Client: A tryptophan sits amid this site on a DUF488 domain-containing protein from Cyanobacteriota. The target sequence is: MLTSYYAVTPPETPGAICISRGMPHRTRYRRYWPLAPGKWFKSVSRATYLSRYRTILDALDPERVWAELYELAAGAEPILLCFESPQGFCHRRLAARWLASNLGVTVPEGRLENGRRITVAPW

My starting minibinder, of 84 residues, is: HHHHHHHHRNMTVAEMMEYIEELYRDLERQARGLSDEEREDLAEEAFDDFEDIFEEQDFSSSERNRVMDYFFDRFYPFFYAALQ

Backbone model:
């Protein structure tokens, strides 16, 4: 499983999954809404954002989320997508750390290039 | 005919999808003759109304994803300029 962002991950990319509230104009990614932030996401401080996103994660079962993401990816490795570049603040890093800590896995930032997995950051 | 303030808890996935269809029909009527920006504003209001009820339901993560996919697939033509 990877995290990535829309600018480097076209909709046809195997395992591409939107976990933001929206997606790029005139695109259709597979969507996993349970990991999306709430409607507060543009209107709160970062500290409040972190607290509220933690509440979302605390209500989820990480083993079930993992299984549902793999089912949604239909035999590919899931790639969890948001808008921000790896240097930007994004809830995808929080989701990756949550999965990693609860399941004993790694969910790095990366992308596919010519069907090959490239890792950029270990989160 | 207006039975206001029904309890919006314990809705099934099918009942939520029917509610989404009602919102779509209402939006389609209201959107006639409006600009693209006004149509997007109406769609955002419909999403806010939907999300308020949706968040009250005790859905599994799988059910939540199915319902949300239905909403965005149905409303896709209205959100293509204003995706969040």
């Amino acid at each position: 499983m990877l995290t990535s962002y829309y600018a480097v991950t076209p909709p046809e990319t195997p395992g591409a999954i939107c976990i933001s509230r929206g997606m790029p104009h005139r695109t259709r990614y597979r969507r996993y809404w349970p990991l999306a932030p709430g409607k507060w996401f543009k209107s709160v401080s970062r500290a409040t954002y972190l607290s509220r996103y933690r509440t979302i994660l605390d209500a989820l079962d990480p083993e079930r989320v993992w299984a549902e993401l793999y089912e949604l990816a239909a035999g590919a490795e899931p790639i969890l997508l948001c808008f921000e570049s790896p240097q930007g603040f994004c809830h995808r890093r929080l989701a990756a750390r949550w999965l990693a800590s609860n399941l004993g896995v790694t969910v790095p930032e990366g992308r596919l290039e010519n069907g090959r997995r490239i890792t950029v950051a270990p989160w | 005919h207006h039975h206001h303030h029904h309890h919006h808890r314990n809705m099934t996935v099918a009942e939520m999808m029917e509610y989404i269809e009602e919102l779509y029909r209402d939006l389609e009527r209201q959107a006639r003759g409006l600009s693209d920006e006004e149509r997007e504003d109406l769609a955002e209001e419909a999403f806010d109304d939907f999300e308020d009820i949706f968040e009250e339901q005790d859905f599994s993560s799988s059910e939540r994803n199915r319902v949300m996919d239905y909403f965005f697939d149905r409303f896709y033509p209205f959100f293509y300029a204003a995706l969040q």

Consultant: That is the target's Trp33, which meets the binder's second and third helices, with target arginines, a lysine and glutamates nearby. All the structures and binding outcomes we discuss are computed, not measured.

Client: The binder's Phe72 rests against the target's Arg31 and Trp33. Should Phe72Trp bind worse than the start?

Consultant: Yes, it is predicted to bind far worse, with no reliable pose. The larger ring probably does not fit there. The start remains our working design.

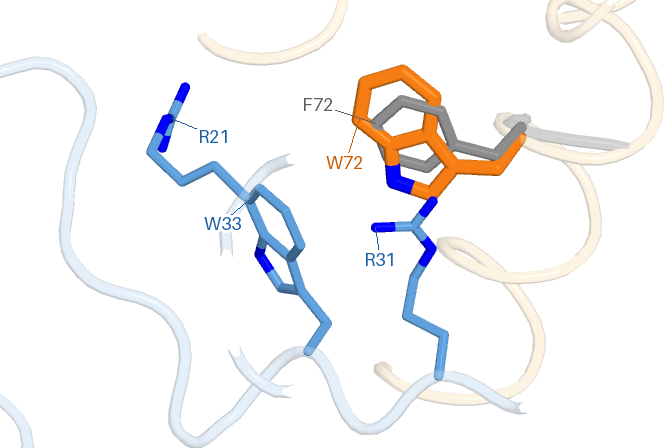
Phe72Trp overlaid on the earlier pose, with the old side chain gray, the new one orange, and target Arg21, Arg31 and Trp33 blue. The close-ups each come from a single predicted structure, whose polar contacts are dashed; only those that persist from model to model count as bonds in the text.

Client: The binder's Ser62 hydrogen-bonds through its backbone to target Glu68. Is the Ser62Arg mutant a weaker or stronger partner?

Consultant: Stronger, by prediction, so it becomes the working design. Arg62 lies against target Glu68 and forms a salt bridge with Glu71, while binder Gln84 gains contact with target Phe83. A long, positive side chain seems to reach acidic groups that serine cannot.

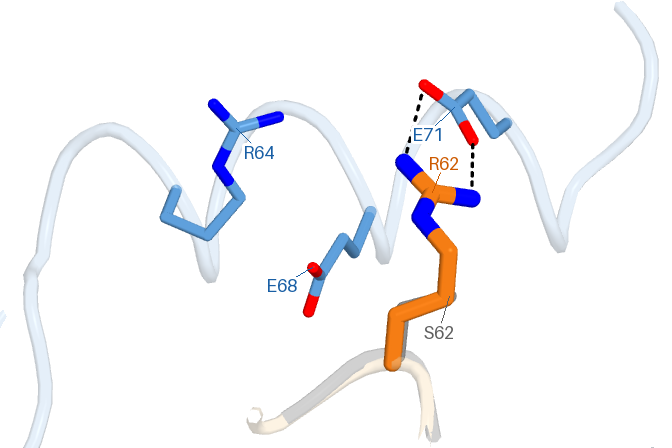
Ser62Arg with target Arg64, Glu68 and Glu71.

Client: Binder Asp48 has a salt bridge to target Lys39. What is the predicted effect of Asp48Gln?

Consultant: Decline, and a large one. No dependable pose emerges. Glutamine can hydrogen-bond but is neutral, so the lysine probably needs the negative charge. Asp48 stays.

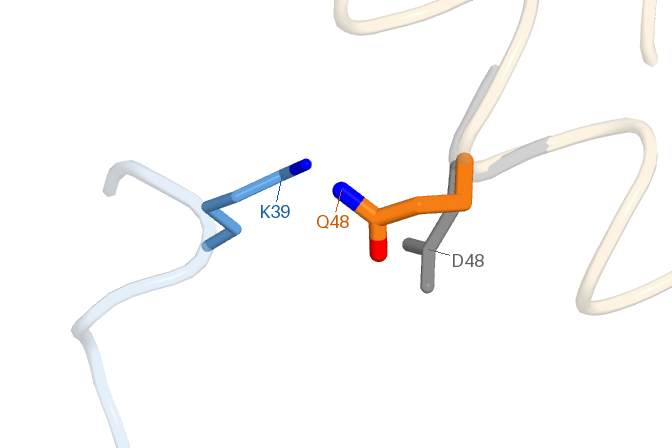
Asp48Gln overlaid on the earlier pose, with target Lys39.

Client: Ala82, in the binder's tail, touches target Met23 and Pro24. What would you anticipate from Ala82Leu?

Consultant: A steep decline in predicted binding, and the mutant cannot be placed with confidence. Leucine may be too bulky where the tail meets this target loop, so we keep alanine.

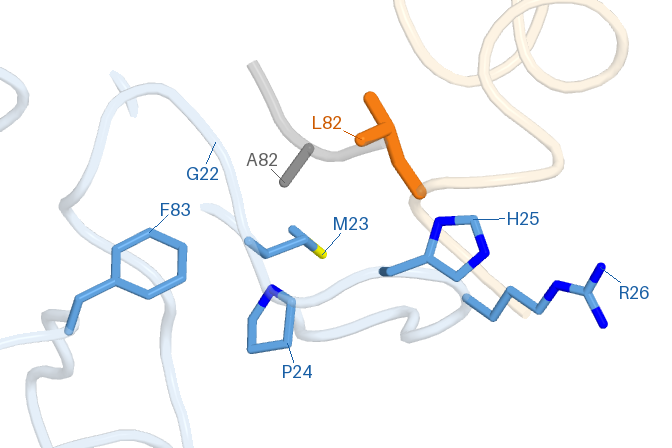
Ala82Leu overlaid on the earlier pose, with target Gly22 through Arg26 and Phe83.

Client: Binder Tyr76 leans on target Arg28. Assume Tyr76Gln is introduced. Is binding predicted to drop?

Consultant: Yes, sharply, leaving the binding arrangement uncertain. An aromatic ring offers arginine a broad face to lie against, which glutamine probably cannot replace. We keep tyrosine.

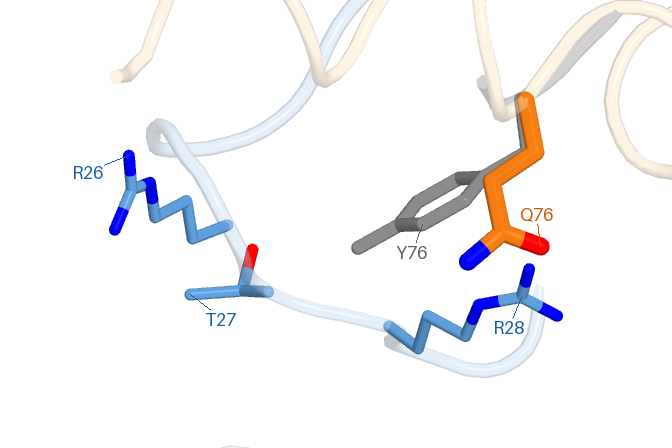
Tyr76Gln overlaid on the earlier pose, with target Arg26, Thr27 and Arg28.

Client: Binder Phe47 sits against target Trp33. Should Phe47Glu bind worse than the working design?

Consultant: Yes, far worse in the predictions, with no trustworthy pose, so we drop it. The likely cost is putting a charge where a nonpolar side chain covers the tryptophan.

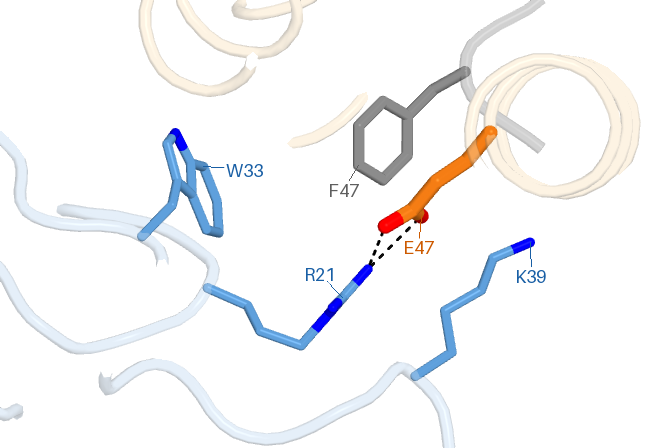
Phe47Glu with target Arg21, Trp33 and Lys39.

Client: Back to binder Tyr76 and its contact with target Arg28. Is Tyr76Leu a weaker or stronger partner?

Consultant: Much weaker, as modelled, and its placement is unresolved. Neither polar glutamine nor greasy leucine stands in for tyrosine, which suggests that the ring, its hydroxyl or both matter. Tyr76 stays.

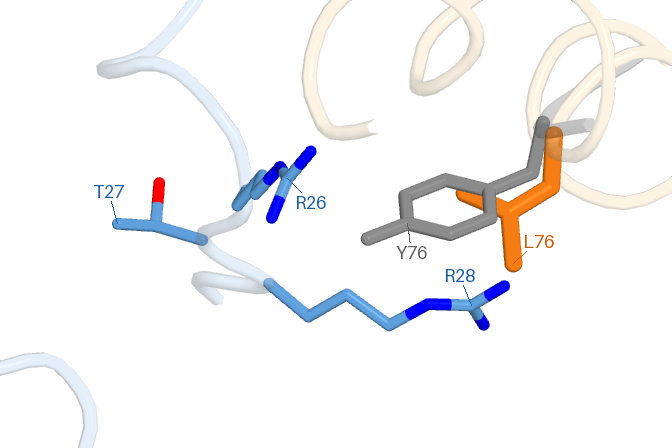
Tyr76Leu overlaid on the earlier pose, with target Arg26, Thr27 and Arg28.

Client: And Phe47Leu, replacing that binder ring beside target Trp33? Give me the prediction.

Consultant: Improvement, so it joins Ser62Arg in the working design. Leu47 only grazes target Arg21. Elsewhere, binder Glu40 hydrogen-bonds to target His25, and binder Tyr80 meets target Met23 and bonds backbone to backbone with Arg26. Binder Glu51 and Gln84 lose their packing against target Lys39 and Phe83, respectively. Given the glutamate result, the position seems to suit a nonpolar residue, and a smaller one may let the binder settle better.

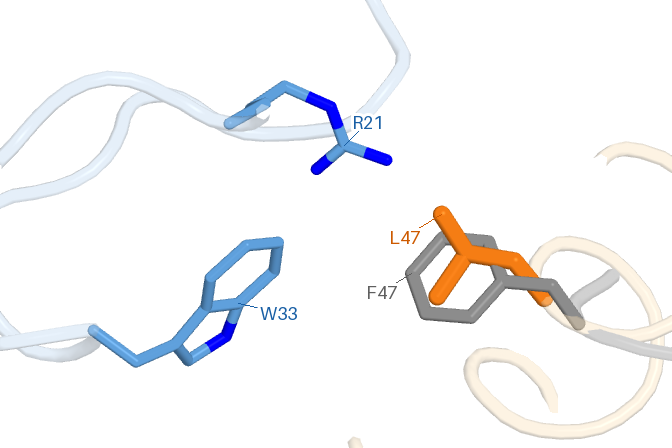
Phe47Leu with target Arg21 and Trp33.

Client: Binder Asp69 just brushes target Arg31. With Asp69Asn, is binding predicted to drop?

Consultant: No, it is predicted to rise, and we carry the substitution forward. Asn69 nestles against Arg31 and hydrogen-bonds to its backbone. Binder Tyr76 gains a bond to the backbone of target Thr27, though binder Glu40 loses its bond to His25. Unlike aspartate, asparagine's side chain can donate a hydrogen bond to a backbone carbonyl, which may explain the gain.

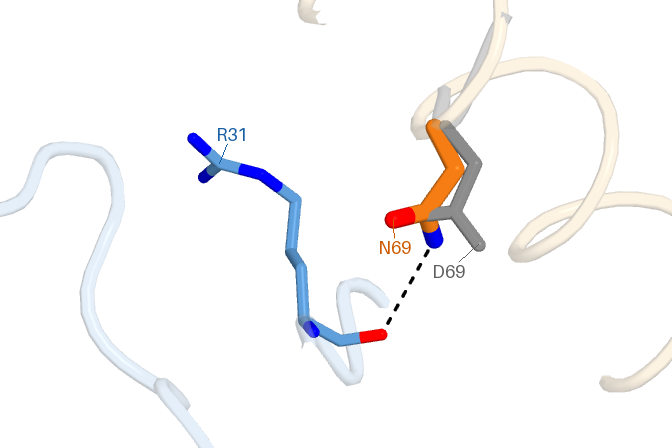
Asp69Asn with target Arg31.

Client: Binder Ala82 now has no lasting contact with the target. Should Ala82Pro bind worse?

Consultant: No, predicted binding is about the same. Proline finds no steady partner either, and binder Tyr76 loses its bond to target Thr27. A loose tail can probably accommodate proline's rigidity. The working design is unchanged.

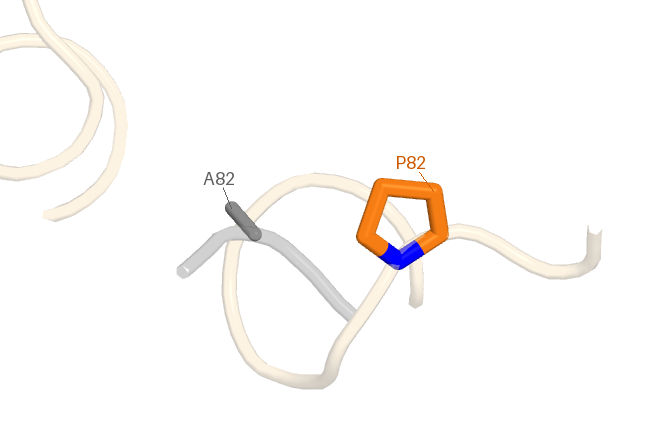
Ala82Pro, with the old binder overlaid on the new pose and no target residue near enough to draw.

Client: The backbone of binder Phe79 hydrogen-bonds to target His25. Is Phe79Trp weaker or stronger?

Consultant: Apparently neither, in the predictions, so Phe79 stays. Trp79 holds no consistent contact. Binder Tyr76 loses its bond to target Thr27, while binder Asp48 gains a backbone hydrogen bond to target Lys39. These changes may offset one another.

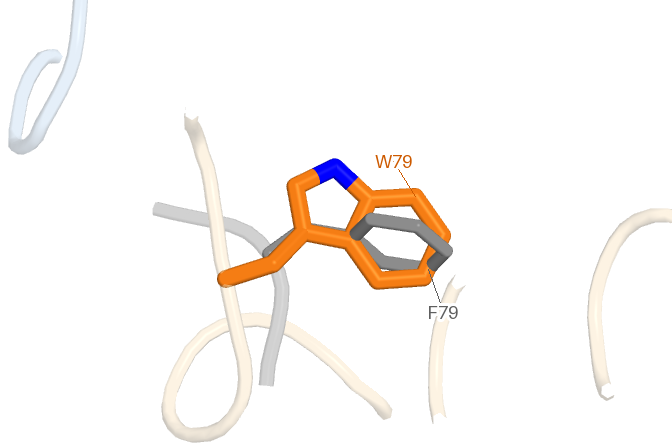
Phe79Trp, with no target residue close enough to show.

Client: Binder Met68 presses against target Trp33. A verdict on the expected effect of Met68Leu?

Consultant: Decline, a severe one, with no convincing pose. Both residues are hydrophobic, so shape is the likely issue: flexible, unbranched methionine may follow the ring in a way that branched leucine cannot. We keep Met68.

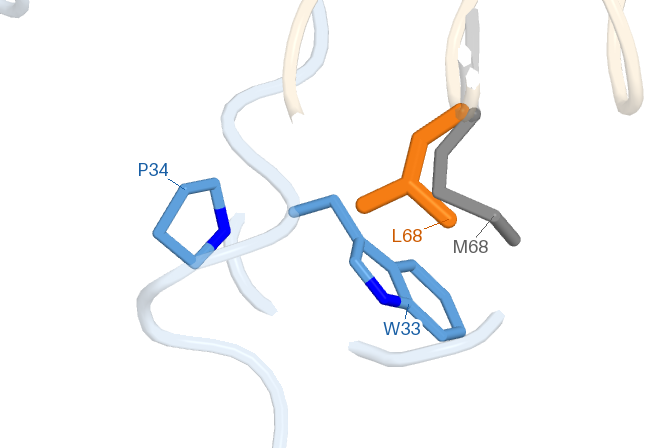
Met68Leu overlaid on the earlier pose, with target Trp33 and Pro34.

Client: Binder Asn65 hydrogen-bonds to the target backbone at Arg31 and Trp33, and touches Tyr32 and Pro34. What do you anticipate from Asn65Ile?

Consultant: A large decline in computed binding. Ile65 touches target Tyr32, Pro34 and Glu68, but the hydrogen bonds are gone. Binder Phe54, Ser61 and Arg62 lose their packing against target Trp33, Pro34 and Glu68, respectively, although binder Glu51 now meets Trp33. Isoleucine probably covers polar backbone groups without satisfying them. Asn65 stays.

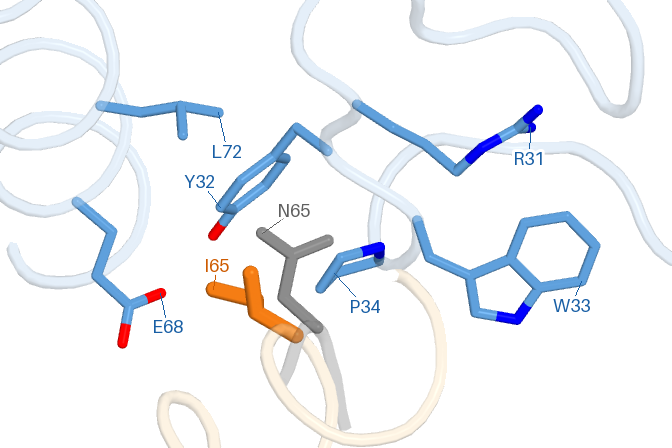
Asn65Ile with target Arg31 through Pro34, Glu68 and Leu72.

Client: Binder Ser61 touches target Pro34 and hydrogen-bonds to Glu68. Assuming Ser61Thr, is binding predicted to drop?

Consultant: No, it is predicted to stay level. Threonine keeps both contacts, presumably because it retains a hydroxyl on a small side chain. Binder Asp48 gains a backbone bond to target Lys39, while binder Arg62 stops packing against target Glu68. We stay with serine.

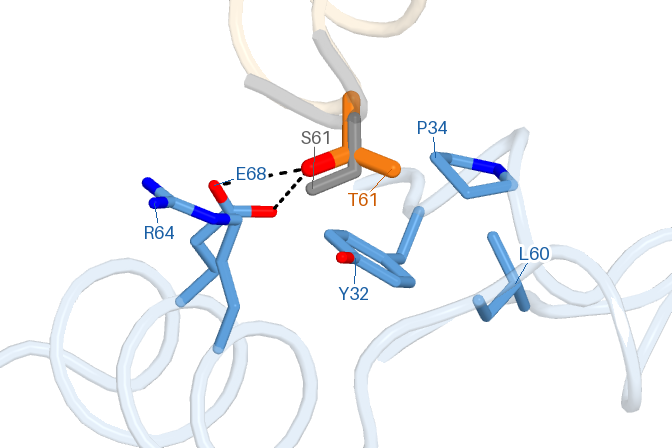
Ser61Thr with target Tyr32, Pro34, Leu60, Arg64 and Glu68.

Client: The binder's own Arg39 makes no persistent contact with the target. Should Arg39Lys bind worse?

Consultant: No, it is expected to bind about as well. The lysine also lacks a steady contact, and binder Tyr76 loses its bond to target Thr27. Exchanging positive residues outside the interface probably matters little. Arg39 stays.

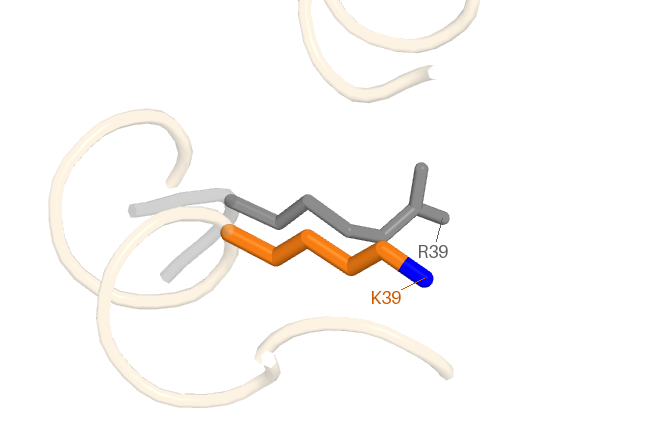
Arg39Lys, with no target residue within drawing range.

Client: Binder Glu51 forms a salt bridge with target Arg21. Is Glu51Lys a weaker or stronger partner?

Consultant: Far weaker, by prediction, so Glu51 stays. Lys51 has no stable partner, and the binder shifts. Its Asp52, Phe54 and Ser61 lose contact with target Lys39, Trp33 and Pro34, respectively. Binder Glu44 takes over the bridge to Arg21, and Ser61 and Arg62 settle against target Glu68 and Glu71. Repulsion between the new lysine and Arg21 plausibly drives the shift.

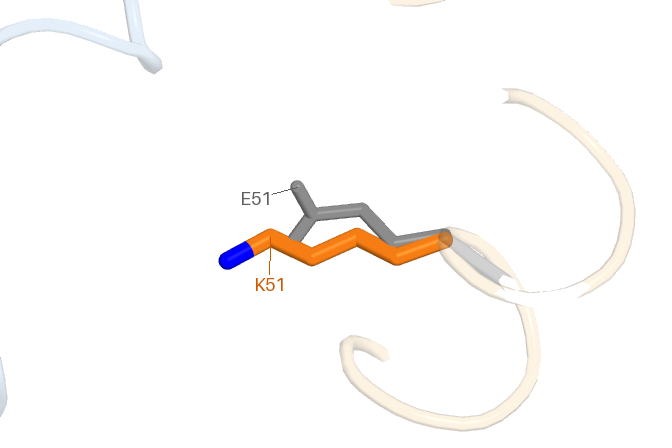
Glu51Lys, with the old binder overlaid on the new pose and no target residue near enough to draw.

Client: Which design comes out best overall?

Consultant: The one carrying Phe47Leu, Ser62Arg and Asp69Asn. It is predicted to bind far better than the start, with a confidently modelled interface. Its sequence is: HHHHHHHHRNMTVAEMMEYIEELYRDLERQARGLSDEEREDLAEEALDDFEDIFEEQDFSSRERNRVMNYFFDRFYPFFYAALQ

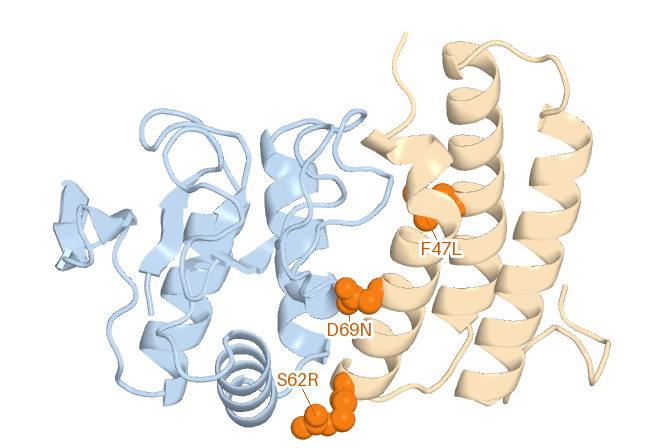
The whole final complex, with the target pale blue, the binder pale orange and the side chains that differ from the start as orange spheres.

Client: So what does this target want from a binder?

Consultant: The predictions favor well-fitted nonpolar cover for target Trp33, from binder Phe54, Met68 and Phe72, with leucine nearby at 47. They favor asparagines at binder positions 65 and 69 to bond with the target backbone, and tyrosine at 76 against target Arg28. Either serine or threonine serves at 61.

Around that core they favor opposite charges: binder Asp48 and Asp52 facing target Lys39, binder Glu51 facing target Arg21, and binder Arg62 facing target Glu71.

They argue against neutralizing Asp48, reversing the charge at 51, putting an acid at 47, or giving up the amide at 65 or the ring at 76. Even nonpolar swaps need care, as extra bulk at 72, or leucine at 68 or 82, is predicted to cost a great deal.